Substitutions in an antibody Fv designed against an XRE-family transcriptional regulator

The target was a transcriptional regulator with an XRE-family helix-turn-helix domain, from the Rhizobium/Agrobacterium group. The site comprised a helix bearing both arginines and nonpolar residues, together with neighbouring loops and helical segments.

Target sequence: MTKQPHHVDIQVGTRIRQARVMRGMSQSGLGEQIGVTFQQLQKYEKGTNRVSASKLVAISEALNLEPSYFVQGLKKPEAETSGAEPEWQFSKQGRDLVEAFYQIKDQDVRKRIVSLVRQLANTGHSEEDEA

Starting Fv: VH: EVQLEESGPELVRPGTSVKISCKASGYIFSFDFIGWVKQRPGHGFEWIGDILNGNSAETNNEKFRGKAILTADTSSSTAYMQLSSLTSEDSAVYFCARIDLEEININYWGQGTSVTVSS VL: DIVLTQAAFSNPVTLGASASISCRSSKSPEDDDGFILFYWYLQKPGQSPQLLIYQFSNRDSGAPDRFSGSGSGTDFTLRISRVEAEDVGVYYCAQLDQGLFTFGGGTKLEIK

All structures and binding changes were predicted computationally, and none was confirmed by measurement. The prefixes H: and L: mark the binder's heavy and light chains, and target residues carry no prefix. Numbering runs sequentially along each chain rather than by an antibody convention. Each variant was built on and compared with the best design so far, the incumbent, which was initially the starting Fv.

1. L:Asp33Tyr + L:Leu96Arg vs. the incumbent in predicted binding: advantage to the incumbent. L:Asp33 in CDR-L1 had formed a salt bridge with Arg20, although near the like-charged Glu45, and L:Leu96 in CDR-L3 had packed against Met22. The variant could not be placed reliably. Losing the ion pair or putting a charge beside methionine might each have been costly.

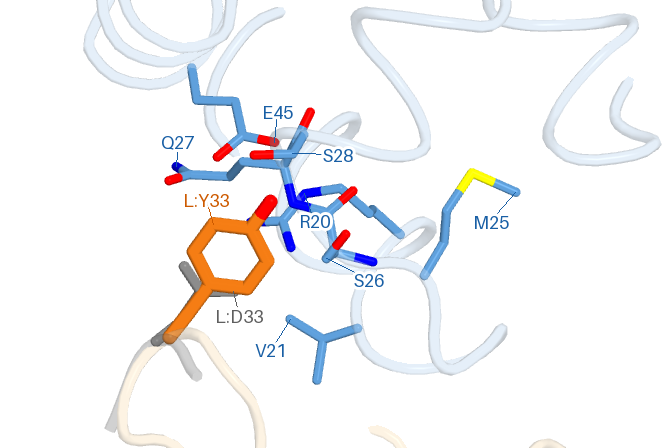
L:Asp33Tyr near Arg20 and Glu45, with the old side chain gray, the new one orange and target residues blue. Dashes in these pictures mark polar contacts in a single prediction; a bond that most other predictions lack is treated as absent in the text.

2. In this binder, H:Asn55Leu + L:Leu96Tyr + L:Gly99Leu reduced predicted binding. H:Asn55 in CDR-H2 had only grazed Asn64, and L:Gly99 in CDR-L3 had lain lightly against Met22, Arg23 and Gly24. No dependable binding geometry emerged. Enlarging both L:Gly99 and L:Leu96 may have crowded the surroundings of Met22.

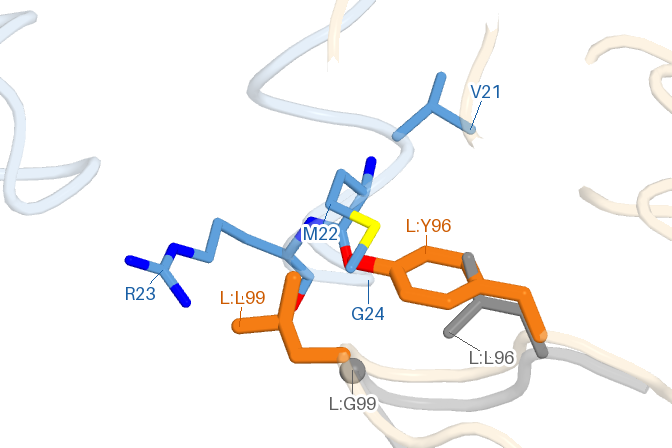
L:Gly99Leu and L:Leu96Tyr beside Val21, Met22, Arg23 and Gly24.

3. The H:Leu52Pro + L:Leu37Ser + L:Gln98Glu variant showed essentially unchanged predicted binding and was not retained. Proline preserved the CDR-H2 contact with Leu65, serine gave up the CDR-L1 contact with Val21, and L:98 remained marginal to Arg23 and Gly24. As the binder shifted, H:Phe33 moved from Arg23 to Met22 and L:Asp33 gained a salt bridge with Arg17, which may have offset the loss.

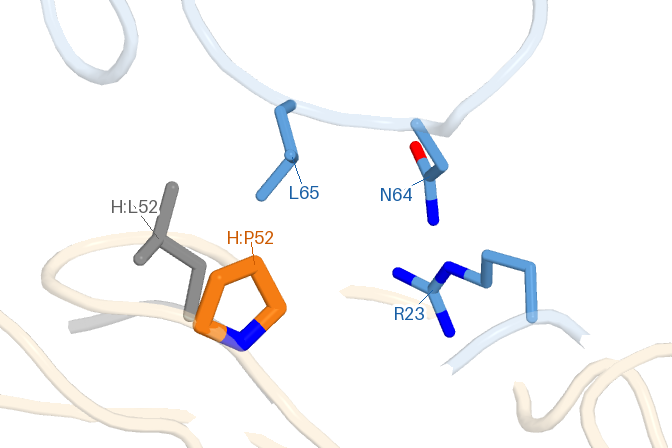
H:Leu52Pro near Arg23, Asn64 and Leu65.

4. Predicted binding strength for the L:Phe35His + L:Gly99Arg variant seemed lower than for the incumbent. L:Phe35 in CDR-L1 had covered Arg17 and Val21, and the variant's position on the target was uncertain. Histidine offers a smaller, more polar ring, while arginine at L:99 would have added bulk and positive charge near Arg23. Either could have contributed.

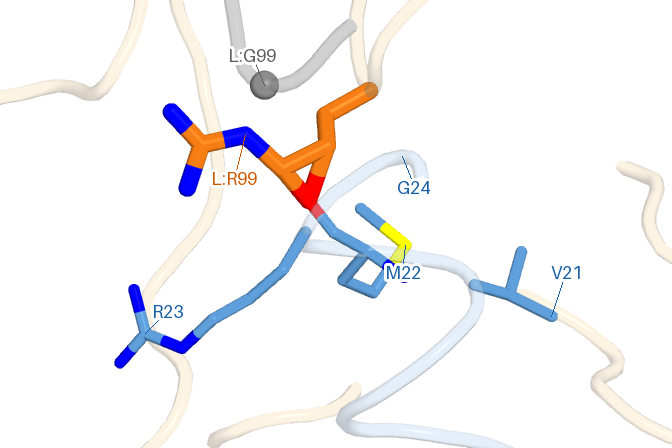
L:Gly99Arg beside Val21, Met22, Arg23 and Gly24.

5. H:Phe31Asp + H:Glu102Pro + L:Phe35Leu vs. the incumbent in predicted binding: roughly a tie, so the incumbent stayed. In a shifted pose, the packing of H:31 in CDR-H1 on Gln72 and of L:35 on Arg17 and Val21 dwindled to glancing contacts. H:102 in CDR-H3 lost its salt bridge with Arg15 but kept its backbone hydrogen bond to Gln18. The lost interactions thus appeared dispensable in this combination.

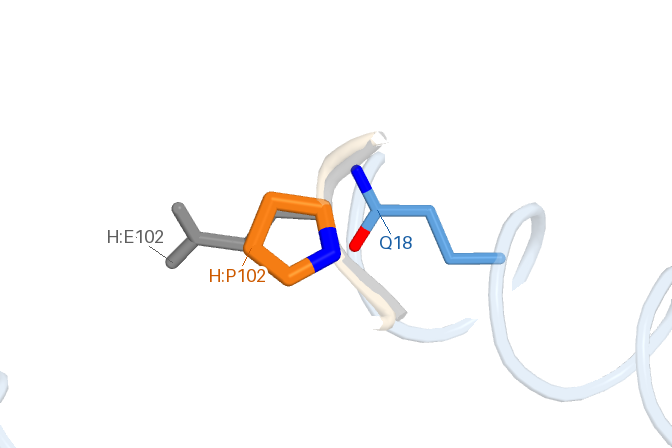
H:Glu102Pro next to Gln18.

6. In this binder, H:Phe31Trp + L:Gly99Leu was predicted to reduce binding. Both substitutions added bulk, one against Gln72 and the other beside Met22 to Gly24, and the complex could not be modelled with confidence. The recurrence of L:Gly99Leu from variant 2 cast suspicion on that substitution without isolating it.

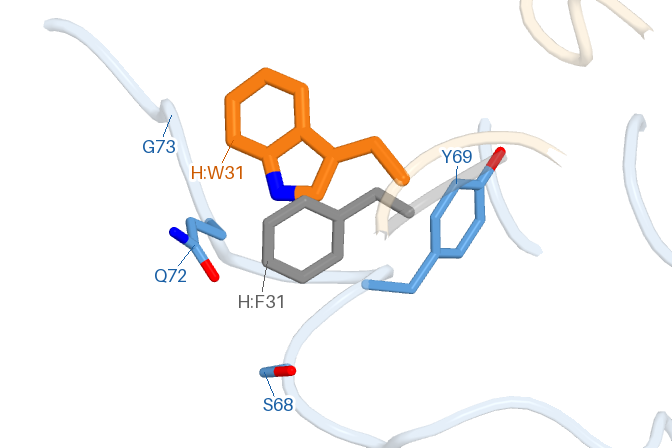
H:Phe31Trp near Ser68, Tyr69, Gln72 and Gly73.

7. The H:Leu101Ile + H:Glu103Arg variant showed better predicted binding and became the incumbent. H:Leu101 in CDR-H3 had packed against Met22 and Tyr69, whereas isoleucine, with the binder repositioned, lay against Gln18, Ala19 and Tyr69. Branching closer to the backbone may have suited the surface around the small Ala19. H:103 made no persistent target contact before or after, but an indirect effect of its charge reversal could not be excluded.

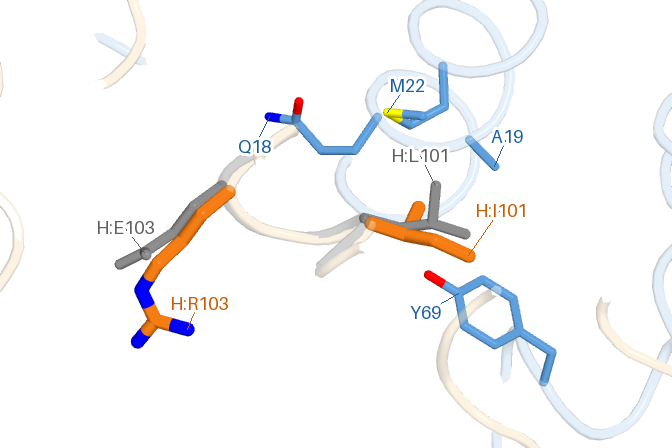
H:Leu101Ile and H:Glu103Arg, shown with Gln18, Ala19, Met22 and Tyr69.

8. Predicted binding strength for the H:Ile101Thr + L:Leu96Ala variant seemed far lower than for the incumbent. No credible pose was obtained. Threonine kept isoleucine's branching but offered less nonpolar surface to Ala19 and Tyr69, and alanine removed most of the side chain that had met Met22. Together they probably depleted the hydrophobic centre of the interface.

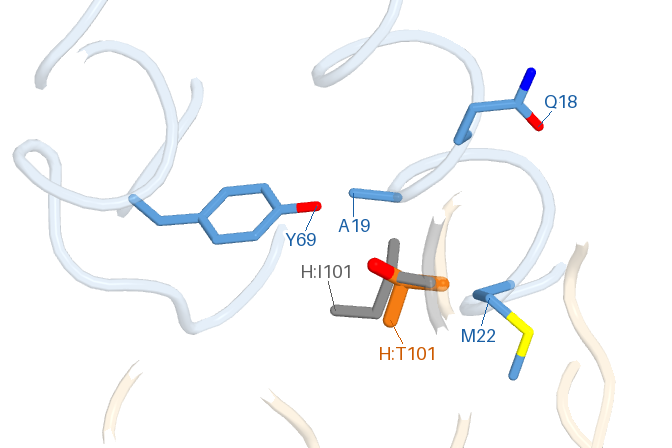
H:Ile101Thr near Gln18, Ala19, Met22 and Tyr69.

9. H:Phe31Lys + H:Ile104Val vs. the incumbent in predicted binding: advantage to the incumbent. H:Phe31 had rested on Gln72, and H:Ile104 in CDR-H3 on Gln18, Val21 and Met22. The variant's contacts could not be assigned reliably. Because variant 5 had tolerated losing the H:31 ring, the shorter reach of valine or the charge of lysine seemed a likelier cause.

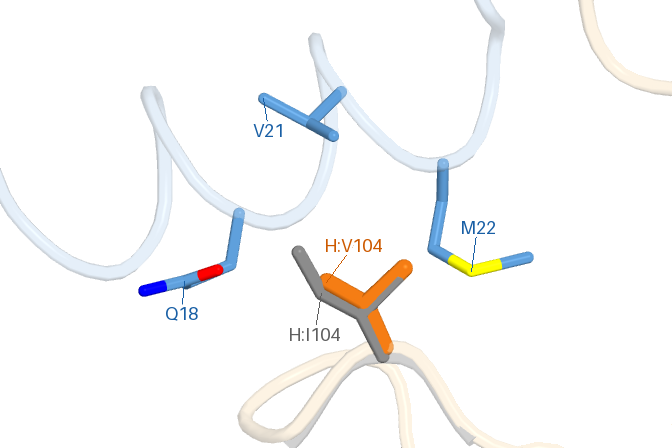
H:Ile104Val against Gln18, Val21 and Met22.

10. In this binder, H:Phe33Leu + H:Leu52Phe boosted predicted binding, and both were carried forward. H:33 in CDR-H1 exchanged Arg23 for Met22 while keeping Leu65. H:52, previously confined to Leu65, now also reached Glu66 and Tyr69. The pose adjusted, with H:Ile101 gaining contact with Met22 as H:Ile99 lost it. The ring at H:52 plausibly covered more of the patch, with the smaller H:Leu33 making room, but their effects were not separated.

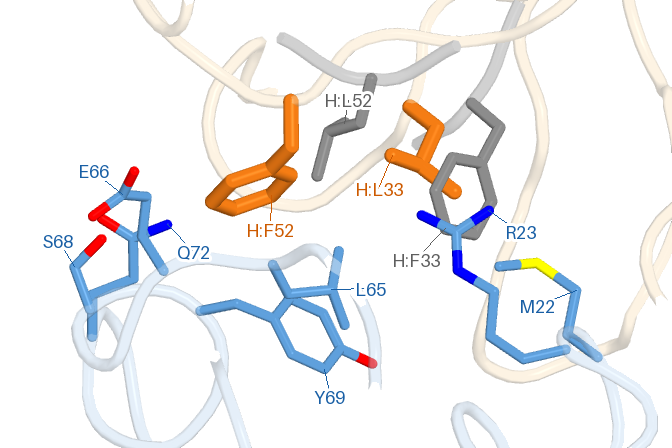
H:Phe33Leu and H:Leu52Phe near Met22, Arg23, Leu65, Glu66 and Tyr69.

11. The H:Ile28Val + L:Leu37Met variant showed poorer predicted binding. H:28 in CDR-H1 had no lasting contact with the target in either form, and methionine at L:37 packed against Val21 as leucine had. The contacts did not account for the decline.

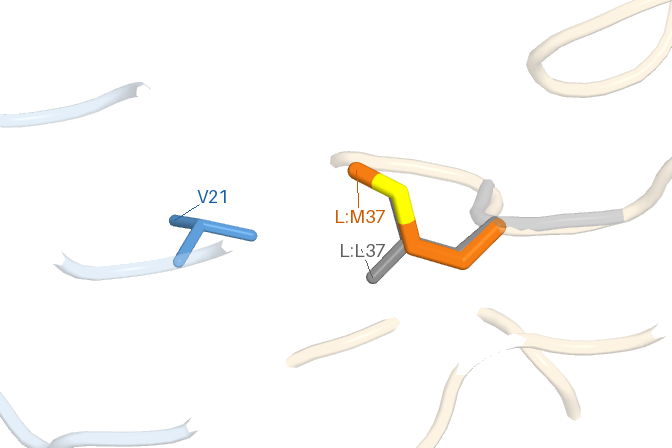
L:Leu37Met beside Val21.

12. Predicted binding strength for the L:Phe35Met + L:Leu96Arg variant seemed much lower than for the incumbent. L:Phe35 had spanned Arg17, Gln18 and Val21, but methionine touched only Val21, and H:Ile104 also lost Gln18. L:Arg96 still packed against Met22 and added a hydrogen bond to its backbone. That bond may not have repaid the cost of desolvating a charge there, particularly with thinner packing along the helix.

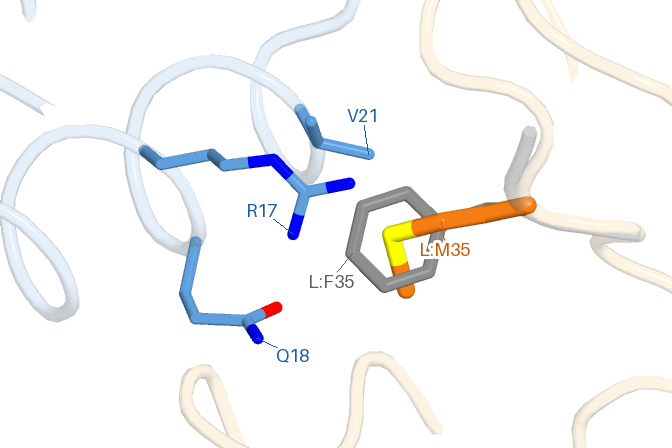
L:Phe35Met near Arg17, Gln18 and Val21.

13. H:Asp50Leu + H:Phe52Ile + L:Gly99Trp vs. the incumbent in predicted binding: a large advantage to the incumbent. The variant had no well-defined placement. It removed the CDR-H2 carboxylate that paired with Arg23, took away the ring covering Leu65, Glu66 and Tyr69, and introduced a very large side chain at L:99. Any of these could have disrupted the interface.

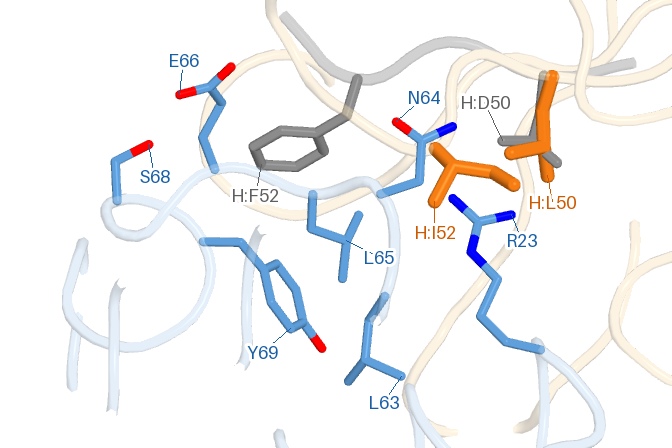
H:Phe52Ile and H:Asp50Leu near Arg23, Leu65, Glu66 and Tyr69.

14. In this binder, H:Phe52Tyr + L:Gly99Met sharply reduced predicted binding. Tyrosine kept the contacts with Leu65, Glu66 and Tyr69, while L:Met99 packed against Arg23 and formed a main-chain hydrogen bond with it. In the altered pose, H:Ile99 and L:Phe101 gained contact with Met22, H:Leu33 lost it, and L:Asp33 left Val21. These exchanges did not explain so large a drop, although a poorly accommodated hydroxyl or a strained CDR-L3 was possible.

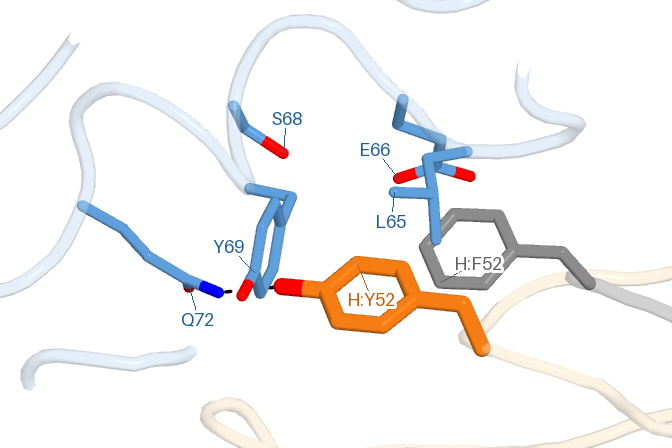
H:Phe52Tyr against Leu65, Glu66 and Tyr69.

15. The H:Ala57Lys + H:Glu102Leu + L:Gln98Gly variant showed better predicted binding and replaced the incumbent. H:Glu102 had by then retained only its backbone hydrogen bond to Gln18. In a shifted pose, leucine kept that bond and also packed against Arg15 and Gln18, whose side chains have nonpolar stems. H:57 in CDR-H2, previously out of steady contact, now met Asn64, despite bringing positive charge near Arg23. L:98 stayed peripheral. The added packing was a plausible source of the gain, though no substitution was tested alone.

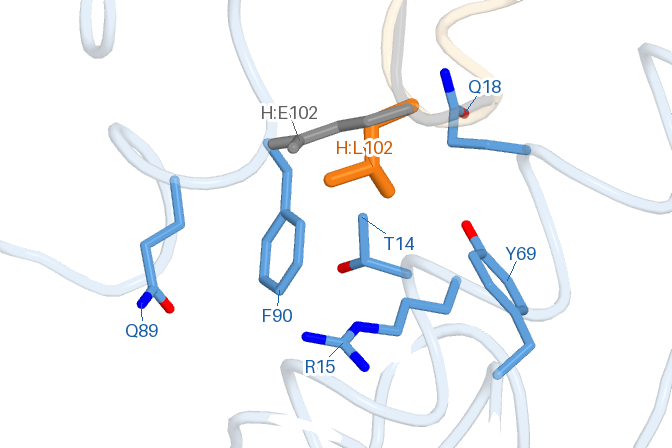
H:Glu102Leu near Thr14, Arg15, Gln18 and Tyr69.

16. Predicted binding strength for the H:Phe52Leu + H:Ile101Thr variant seemed far lower than for the incumbent, and no trustworthy pose resulted. H:Ile101 had contacted Ala19, Met22, Leu65 and Tyr69, sharing the last two with H:Phe52. Both substitutions withdrew nonpolar surface from this patch. Since leucine at H:52 had supported a pose in earlier designs, threonine, also present in variant 8, was the stronger suspect.

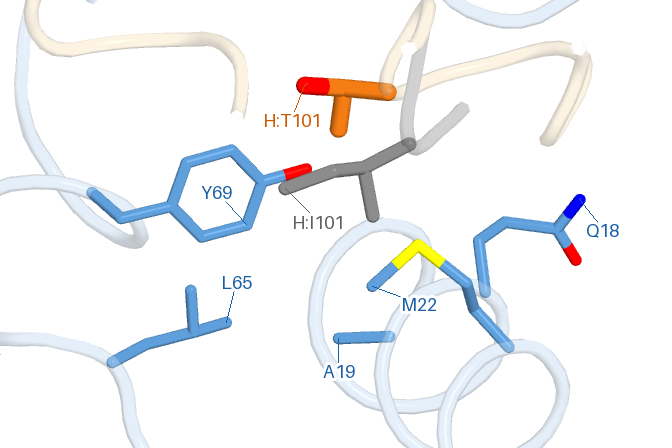
H:Ile101Thr near Ala19, Met22, Leu65 and Tyr69.

17. H:Leu33Arg + H:Phe52Tyr vs. the incumbent in predicted binding: a wide advantage to the incumbent. The variant's binding mode remained unresolved. Arginine would have placed a charge where leucine had met Met22 and Leu65, close to Arg23, a probable mismatch. The tyrosine, shared with variant 14, may also have contributed.

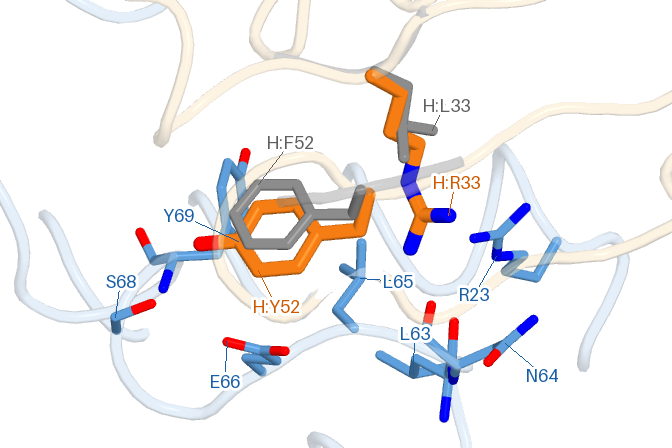
H:Phe52Tyr and H:Leu33Arg near Arg23, Leu65, Glu66 and Tyr69.

The best design overall was variant 15, which carried H:Phe33Leu + H:Leu52Phe + H:Ala57Lys + H:Leu101Ile + H:Glu102Leu + H:Glu103Arg + L:Gln98Gly. Its interface was modelled with confidence, and its predicted binding was far better than that of the starting Fv.

Final Fv: VH: EVQLEESGPELVRPGTSVKISCKASGYIFSFDLIGWVKQRPGHGFEWIGDIFNGNSKETNNEKFRGKAILTADTSSSTAYMQLSSLTSEDSAVYFCARIDILRININYWGQGTSVTVSS VL: DIVLTQAAFSNPVTLGASASISCRSSKSPEDDDGFILFYWYLQKPGQSPQLLIYQFSNRDSGAPDRFSGSGSGTDFTLRISRVEAEDVGVYYCAQLDGGLFTFGGGTKLEIK

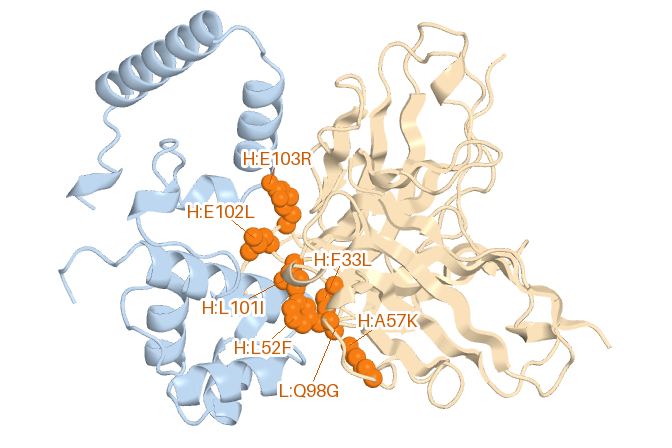
The whole final complex, with the target pale blue, the binder pale orange and side chains that differ from the start as orange spheres.

The predictions favored continuous nonpolar coverage of Ala19, Val21, Met22, Leu65 and Tyr69. Aliphatic side chains at H:33, H:101, H:104 and L:96 surrounded Met22, phenylalanine at H:52 spanned Leu65 to Tyr69, and L:Phe35 and L:Leu37 covered Val21. At the margins, carboxylates at H:50 and L:33 paired with Arg23 and with Arg17 and Arg20, respectively, and H:Asn53 hydrogen-bonded to Glu66. Not every arginine needed an acidic partner, since leucine at H:102 served against Arg15 while its backbone bonded to Gln18.

Because substitutions always came in groups, the cautions are inferences. The predictions favored keeping glycine at L:99 and leucine at L:96, as every variant that replaced either fared worse. They also argued against threonine at H:101, tyrosine at H:52, arginine at H:33 and removal of either arginine-pairing aspartate. A binder to this site was best served, in the models, by a closely fitted hydrophobic centre with charges kept to its edge.